The target is an ester cyclase from Actinomycetes.

Target sequence: MSTPDQQADPTTATTDDATVAAVVRRFYEPFRTGDTSAYDEVLAPEWIDVPLAPGQEQGPGGMAGQIAAFRHAMPDYAVTHEDVIVQGDKVAVRNTVSGTHQGAFVGVQPTGRRIEMRTMDVHQVRDGKIVATWHLEDFAGLMAQLDAPADAPTHRAWS

Starting binder sequence: MSPEEQFEELKRGARRARSLDELLDFFVENNLRIVELVEELLRKKGAEDLDFMEKRIVVNAVASLIISDSPMSVEDEVDELIRRFR

Co-folded model of the target and the binder:
Amino acid sequence: MSTPDQQADPTTATTDDATVAAVVRRFYEPFRTGDTSAYDEVLAPEWIDVPLAPGQEQGPGGMAGQIAAFRHAMPDYAVTHEDVIVQGDKVAVRNTVSGTHQGAFVGVQPTGRRIEMRTMDVHQVRDGKIVATWHLEDFAGLMAQLDAPADAPTHRAWS
Amino acid sequence: MSPEEQFEELKRGARRARSLDELLDFFVENNLRIVELVEELLRKKGAEDLDFMEKRIVVNAVASLIISDSPMSVEDEVDELIRRFR
Repeated sequence: MSTPDQQADPTTATTDDATVAAVVRRFYEPFRTGDTSAYDEVLAPEWIDVPLAPGQEQGPGGMAGQIAAFRHAMPDYAVTHEDVIVQGDKVAVRNTVSGTHQGAFVGVQPTGRRIEMRTMDVHQVRDGKIVATWHLEDFAGLMAQLDAPADAPTHRAWS
Repeated sequence: MSPEEQFEELKRGARRARSLDELLDFFVENNLRIVELVEELLRKKGAEDLDFMEKRIVVNAVASLIISDSPMSVEDEVDELIRRFR
């Protein structure tokens, strides 16, 4: 018991979780950069987006519309991964998305305000690629934020 | 089958899941049925011209009601969203 690196390889156990988390973190980069070529590396060809929206192309090509929509609304999009939880082949991510409201979004014409939106995603990772993403966005919270006076704190109902 | 009956069937299906994995599989298997329900609702309400993000918000709301086994009317929820977008 005097050689602890022989009983557990923390690099192997930690690397497995860190590896799947790293793939999942890359999923969010095109929202910031506009460069969807990263999806060739991070999304499996059979990737399924859940829920699928009416008119959304099935598979990785469907991300082009989402990237365009978010970048139109918030060209300075930023994301904070508040929690990243790996369990088996699943990664759950709790995010805060932030930016300046500079394009029509959630039924509201651009206000120029700083906004934050909370999201919850679960990604399934196999063979180093995401094969499915289940997602929900707190659009109701964002709409309430935009309905509130301009000097109200972001996420006032929750802070 | 009416939109409300389709919605109730989807809720019953989701309620059968006994783990996160089963719930996620349910949504994968029913992904197109949920899209079809939303498309039917938008058609019935004369709102097929909503833009991509507006339609995505409608799908998000319907999926959320299914997950939460909400007693709300799916038609009423979609009506409220359409009113906001109009």

All the structures and effects described here are model predictions, and none has been checked in an experiment.

The first mutant was Phe52Trp + Lys55Phe, in the binder's third helix. Phe52 lay against the target's Ala53, Gln56 and Gln66, and Lys55 against its Pro54. The pair was predicted to be severely damaging, and the starting design remained the template. No reliable binding mode emerged. The larger rings may have crowded the target's loop, though either could have been responsible.

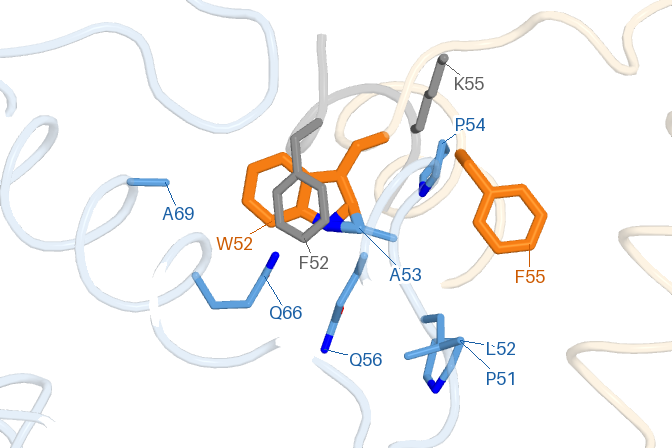
Phe52Trp + Lys55Phe near the target's Ala53, Pro54, Gln56 and Gln66, with old side chains in gray, new ones in orange and target residues in blue. Here and below, any dashes link polar atoms that lie close in one sampled model; the text counts only contacts that most of the models share.

Next came Asn60Ile + Glu77Ala. Asn60, in the third helix, touched the target's Leu136 and Phe139 and hydrogen-bonded to its Glu137, while Glu77, in the fourth, had no lasting contact. Predicted affinity was much higher, and this mutant became the template. Ile60 rested on the target's His135 and Phe139, Ala77 stayed clear of the interface, and the binder's Arg56 gained a salt bridge to the target's Asp49. A nonpolar side chain plausibly suits the neighborhood of Phe139, but helix-friendly Ala77 may also have helped.

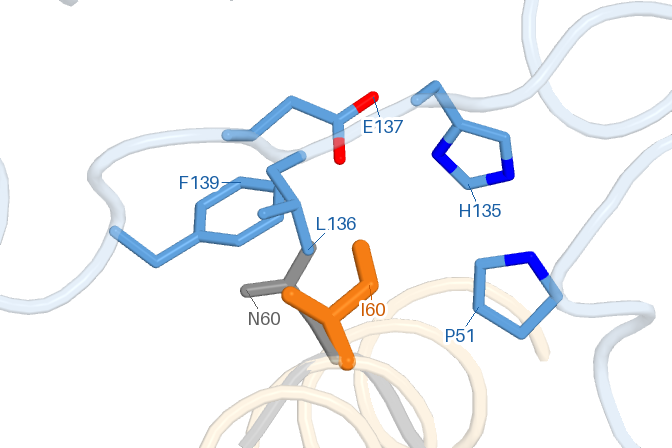
Asn60Ile beside the target's His135, Leu136, Glu137 and Phe139.

Ile57Val shortened a third-helix side chain that touched the target's Val106 and Phe139. The change was computed to be favorable and was carried forward. Val57 kept only the Phe139 contact, and the binder's Phe52 and Arg56 lost touch with the target's Gly65 and Ala53, respectively. The contacts do not explain the gain; perhaps the smaller residue let the helix settle more comfortably.

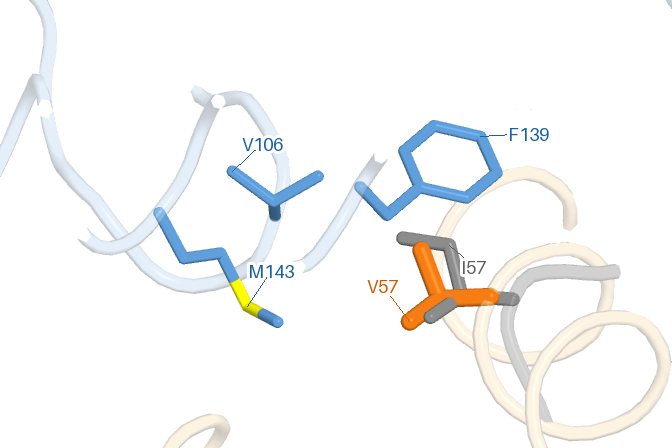
Ile57Val with the target's Val106, Phe139 and Met143.

Phe27Tyr added a hydroxyl to a ring in the second helix that only grazed the target's Val50 and Trp134. By the score, this mutant was far inferior to the template. Tyr27 actually made fuller contact with both residues. One possible explanation is that the hydroxyl sat in nonpolar surroundings with no partner to replace the water it had shed.

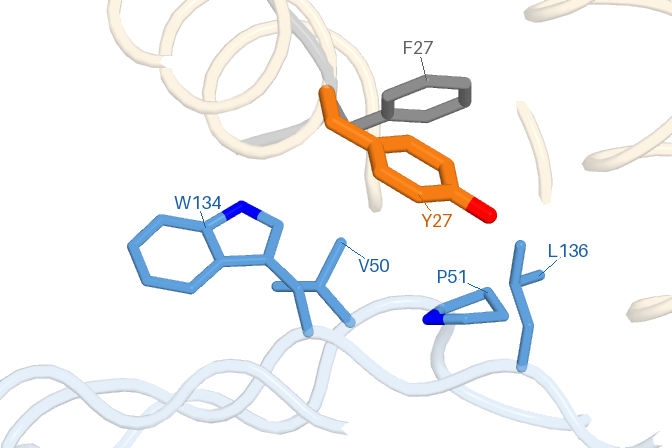
Phe27Tyr near the target's Val50, Pro51 and Trp134.

One turn along that helix, Asn31Asp exchanged an amide for a carboxylate. Asn31 hydrogen-bonded to the backbone of the target's Asp49 and Leu52 and touched its Val50. Predicted affinity fell, so the asparagine stayed. Asp31 gave up these contacts for a hydrogen bond to the target's Gln58. Asparagine can both donate and accept hydrogen bonds, whereas charged aspartate only accepts, which probably made it a poorer match for this backbone.

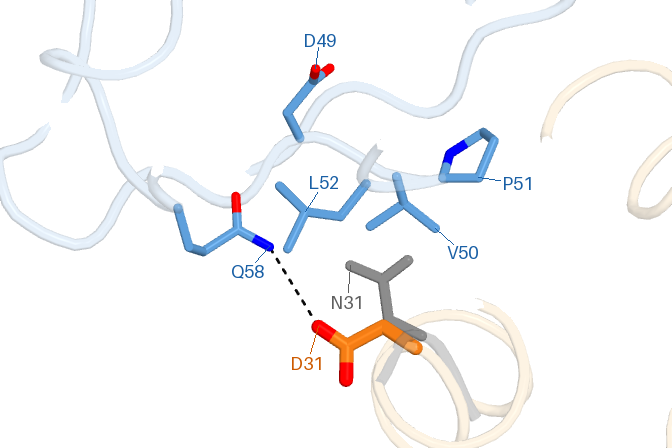
Asn31Asp with the target's Asp49, Val50, Leu52 and Gln58.

In the fourth helix, Arg84Met replaced a residue that leaned on the target's Met143 and formed a salt bridge with its Asp147. The substitution was computed to be unfavorable and was dropped. Met84 still touched Met143 but had no charge to offer Asp147. Losing the salt bridge was the likely cost, even though the binder's Phe52 and Arg56 regained their contacts with the target's Gly65 and Ala53.

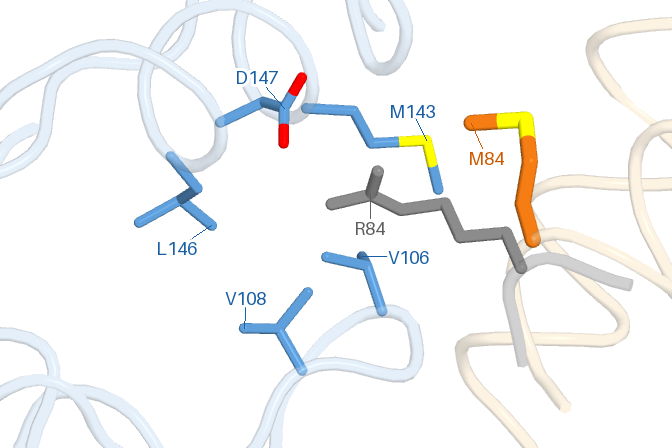
Arg84Met beside the target's Met143 and Asp147.

Met53Glu altered a third-helix residue that nestled among the target's Ala69, Phe70, Phe105 and Phe139. It was predicted to be highly damaging, and the template stood. The mutant could not be placed on the target with any certainty. Burying a carboxylate among aromatic rings is expensive, and that probably made glutamate a poor substitute for oily, flexible methionine.

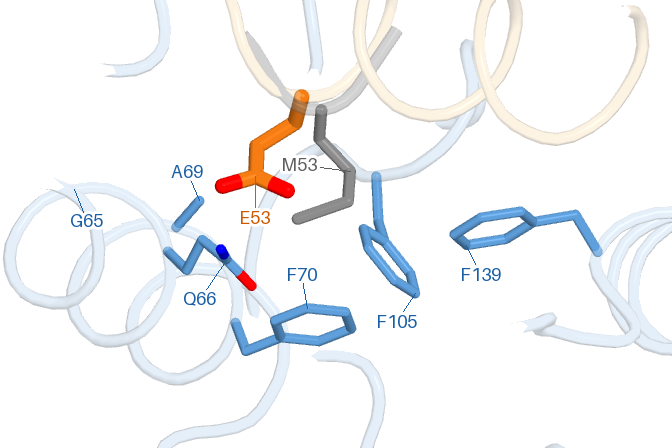
Met53Glu, overlaid on the template's pose, among the target's Ala69, Phe70, Phe105 and Phe139.

Phe52Lys + Ile60His changed both ends of the third helix's contact face. Phe52 touched the target's Ala53, Gln56 and Gln66, and Ile60 in this template touched its Pro51, His135, Leu136 and Phe139. The pair proved far inferior by the score and was discarded. There was no dependable model of the complex. Both substitutions made a hydrophobic contact more polar, so either might have been at fault.

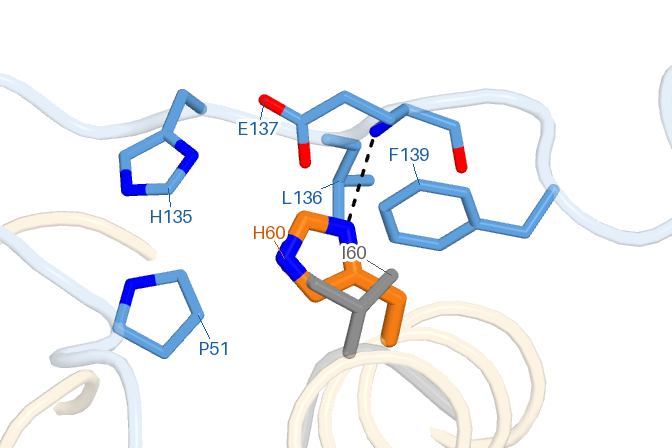
Ile60His near the target's Pro51, His135, Leu136 and Phe139.

Asn31Gly removed the binder side chain that touched the target's Val50 and bonded to the backbone of its Asp49 and Leu52. Predicted affinity dropped sharply, and Asn31 was again retained. Gly31 made no persistent contact with the target. Together with the aspartate result, this suggested that the amide's hydrogen bonds mattered, although glycine may also have loosened the helix.

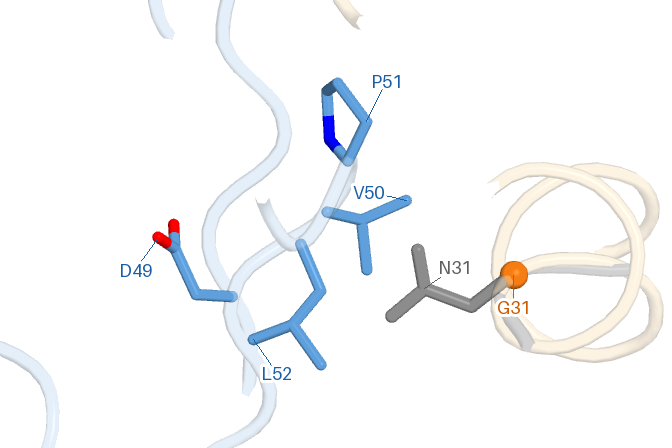
Asn31Gly facing the target's Asp49, Val50, Pro51 and Leu52.

Met53Ala left only a methyl group where the binder had reached the target's Ala69, Phe70, Phe105 and Phe139. This was computed to be strongly unfavorable and was not kept. As with glutamate, no trustworthy binding mode was found. Alanine brings no charge, so the site appears to need a side chain long enough to fill it as well as a nonpolar one.

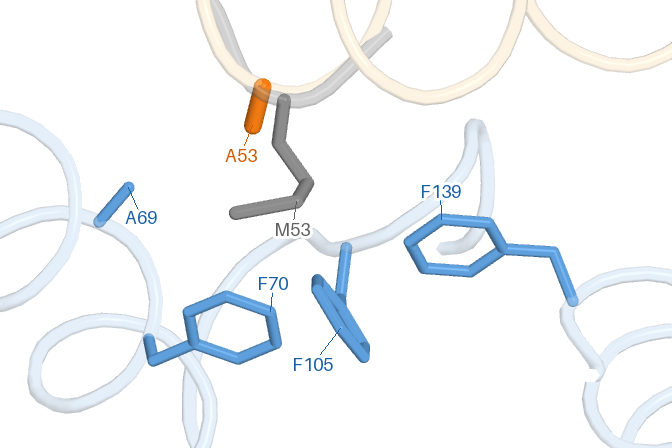
Alanine from Met53Ala, placed on the template's pose near the target's Ala69, Phe70, Phe105 and Phe139.

Val38Ile + Phe52Arg followed. Val38, in the second helix, touched the target's Pro54, and Phe52 covered its Ala53, Gln56 and Gln66. The combination was predicted to do heavy damage, leaving the template unchanged. The position of this mutant on the target was uncertain. Trading a ring for a charged side chain seems the more drastic change, but the extra bulk of Ile38 cannot be excluded as a cause.

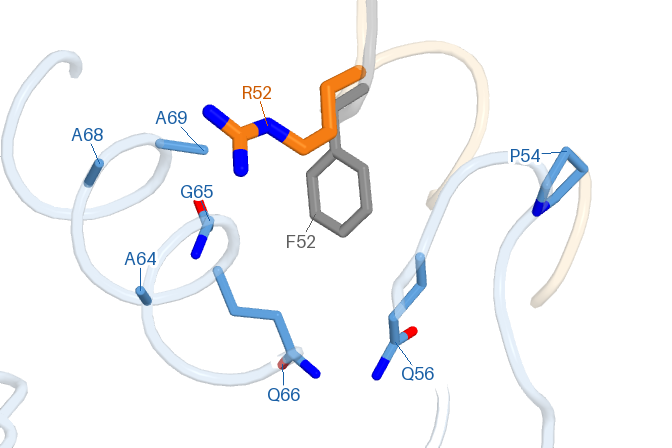
Phe52Arg, superimposed on the template's pose, near the target's Gln56, Gly65, Gln66 and Ala69.

Leu24Phe + Ile60Asn combined a larger second-helix residue with a return to the original residue 60. Leu24 touched the target's Lys90 and Trp134 and made a backbone hydrogen bond with the latter; Ile60 touched its Pro51, His135, Leu136 and Phe139. The pair was predicted to be tolerated, with essentially no change, and was not adopted. Phe24 extended its reach to the target's Val122, Gln124 and Ala132, though the hydrogen bond was gone. Asn60 touched the target's Phe139 and bonded to the backbone of its Glu137. Broader packing by Phe24 may have offset the loss of isoleucine, or Ile60 may have mattered less than its first appearance suggested.

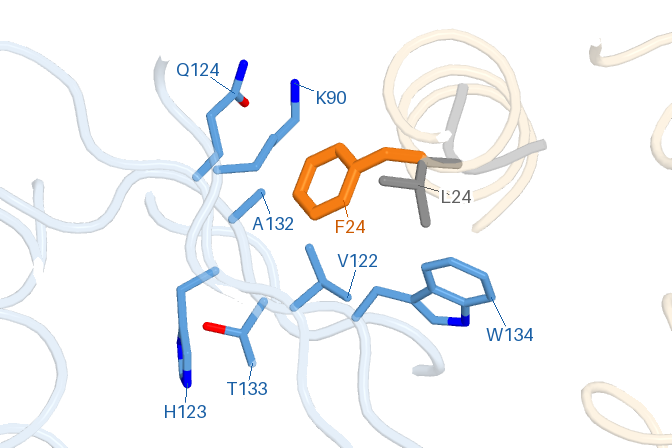
Leu24Phe with the target's Lys90, Val122, Gln124, Ala132 and Trp134.

Phe27Ile + Phe85Leu made two binder rings aliphatic. Phe27 brushed the target's Val50 and Trp134, and Phe85, in the fourth helix, lay on its Val106 and Gly107. Predicted affinity was much lower, and both phenylalanines stayed. Ile27 made firmer contact with the same partners, while Leu85 kept only Val106. As with tyrosine, more contact at position 27 came with a poorer result. Phe27 may help support the binder's own fold, although Leu85 could account for this loss.

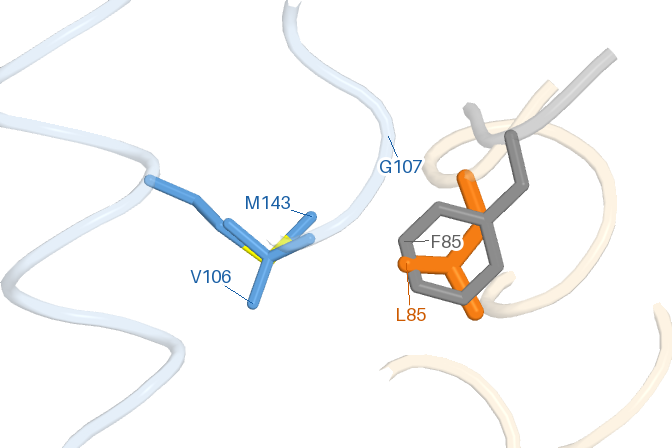
Phe85Leu next to the target's Val106, Gly107 and Met143.

In Ile60Leu + Phe85Met, both positions remained hydrophobic. Ile60 had touched the target's Pro51, His135, Leu136 and Phe139, and Phe85 its Val106 and Gly107. The score placed the mutant far below the template, which was retained. Leu60 exchanged the target's His135 for Glu137, Met85 only skimmed the surface, and the binder's Arg84 lost contact with the target's Met143. A flat ring at position 85 may help seat the fourth helix, but leucine's different shape could also have contributed.

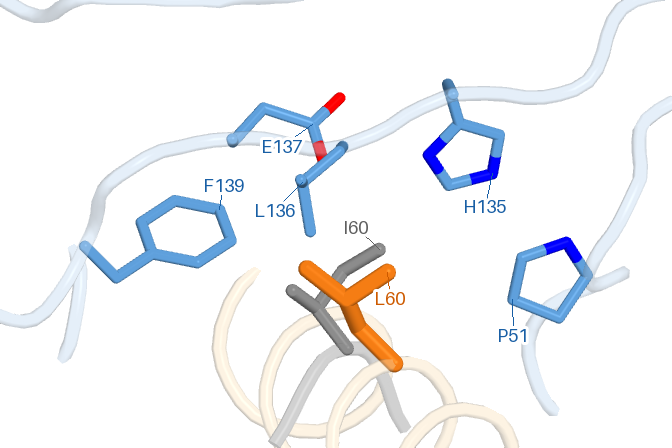
Ile60Leu among the target's Pro51, His135, Leu136, Glu137 and Phe139.

Phe52Pro on its own replaced the binder ring lying against the target's Ala53, Gln56 and Gln66. It was computed to be unfavorable and was set aside. Pro52 had no stable target contact, though the binder still docked and its Arg56 reached the target's Phe70. The lost packing is the likely explanation. Proline is often accommodated near the start of a helix, which may have limited the damage.

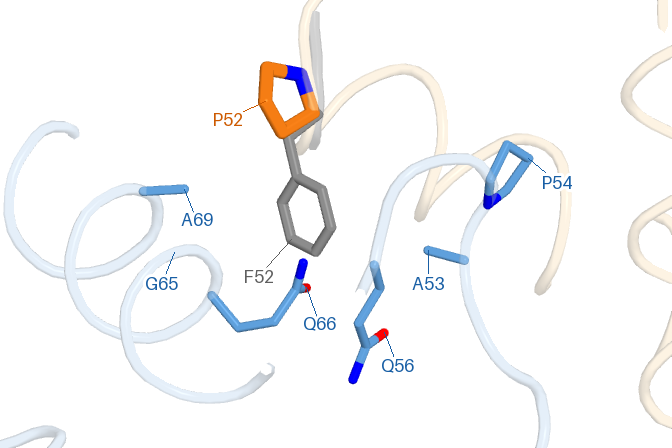
Phe52Pro near the target's Ala53, Gln56 and Gln66.

Val28Arg + Arg56Lys involved the second and third helices. Val28 touched the target's Ile48 and Trp134. Arg56 formed salt bridges with the target's Asp49 and Glu137, hydrogen-bonded to its Gln66 and His135, and lay against its Phe139. This mutant was superior by the score and became the template. Arg28 kept valine's partners, presumably through the nonpolar part of its side chain. Lys56 held on to the target's Glu137, Gln66 and Phe139, gave up Asp49 and His135, and gained Ala53 and Phe70. Slimmer lysine may fit this partly aromatic site better, and added positive charge may suit the acidic target, but neither substitution was tried alone.

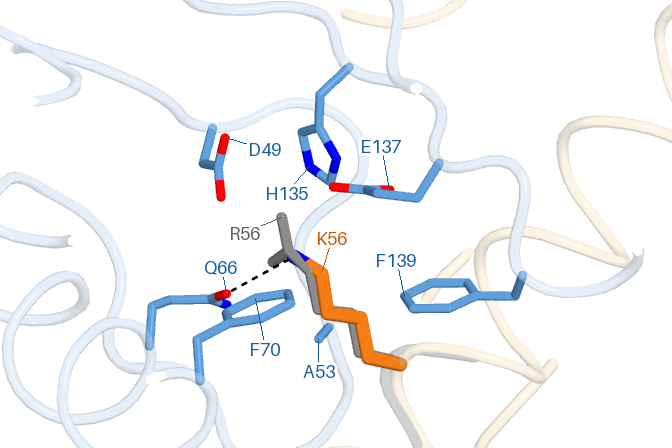
Arg56Lys with the target's Asp49, Gln66, Phe70, Glu137 and Phe139.

Lys55Ile + Val59Tyr changed neighboring turns of the third helix. Lys55 touched the target's Pro54, and Val59 fitted against its Pro51, Ala53 and Pro54. The pair was predicted to be very damaging and was not carried forward. Ile55 still reached Pro54, but Tyr59 kept only Pro51, and the binder's Lys56 lost the target's Ala53 and Phe70. Tyrosine may have been too large to sit close to this loop, though Ile55 could share the blame.

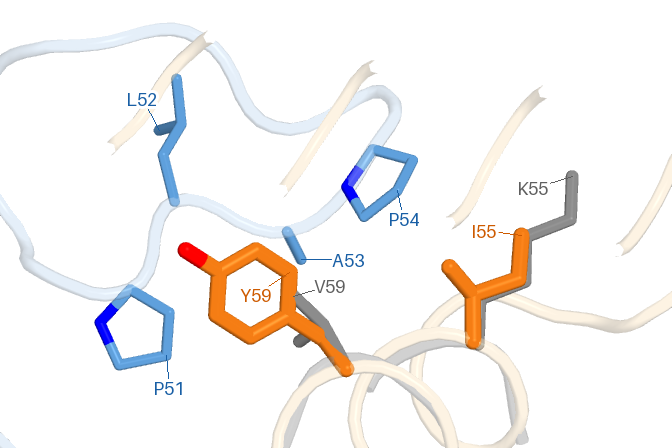
Lys55Ile + Val59Tyr along the target's Pro51, Leu52, Ala53 and Pro54.

Ala63Lys + Arg84Leu added a charge to the third helix and took one from the fourth. Ala63 made only glancing contact with the target's Pro51, while Arg84 touched its Met143 and paired with its Asp147. Predicted affinity was far lower, so the template was kept. Lys63 lay on the target's Pro51 and bonded to the backbone of its His135. Leu84 retained only Met143, and the binder's Phe52 and Lys56 lost the target's Ala69 and Phe70, respectively. The missing salt bridge echoed Arg84Met, and the steeper decline might reflect crowding by Lys63.

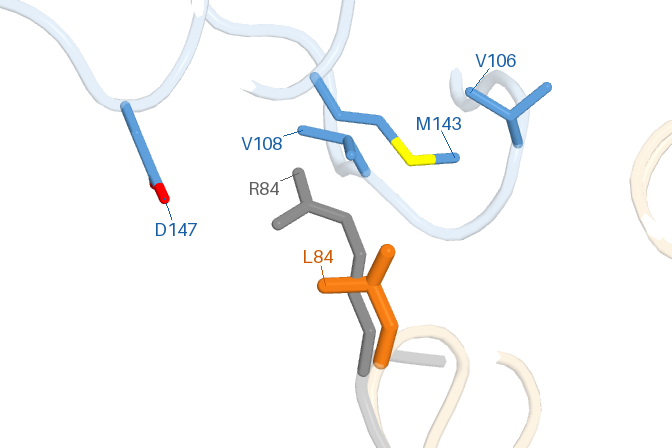
Arg84Leu beside the target's Met143 and Asp147.

The best design overall therefore carried Val28Arg + Arg56Lys + Ile57Val + Asn60Ile + Glu77Ala. It was far superior to the starting binder by the score, and its interface was modelled with confidence.

Final binder sequence: MSPEEQFEELKRGARRARSLDELLDFFRENNLRIVELVEELLRKKGAEDLDFMEKKVVVIAVASLIISDSPMSVEDAVDELIRRFR

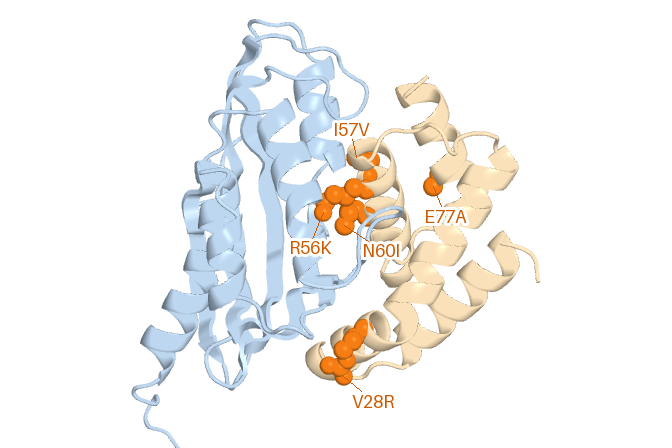
The final complex, with the target in pale blue, the binder in pale orange and side chains that differ from the start as orange spheres.

For this target, the predictions favor a long, nonpolar side chain at binder position 53, filling the site formed by the target's Ala69, Phe70, Phe105 and Phe139. They also favor an amide at binder position 31 for the backbone of the target's Asp49 and Leu52, and arginine at 84 for its Asp147. Phenylalanine was preferred at binder positions 27 and 52, and valine over isoleucine at 57.

Less certainly, since the evidence came from paired substitutions, the predictions favor lysine at binder position 56 facing the target's Glu137, arginine at 28 over its Trp134, isoleucine at 60 against its Phe139, and phenylalanine at 85 on its Val106. Compact residues at binder positions 59 and 63 seem to suit the target's loop from Pro51 to Pro54. The changes to avoid are shrinking or charging Met53, removing the polar groups of Asn31 or Arg84, and adding bulk against that loop. Extra contact alone was no guarantee of higher predicted affinity.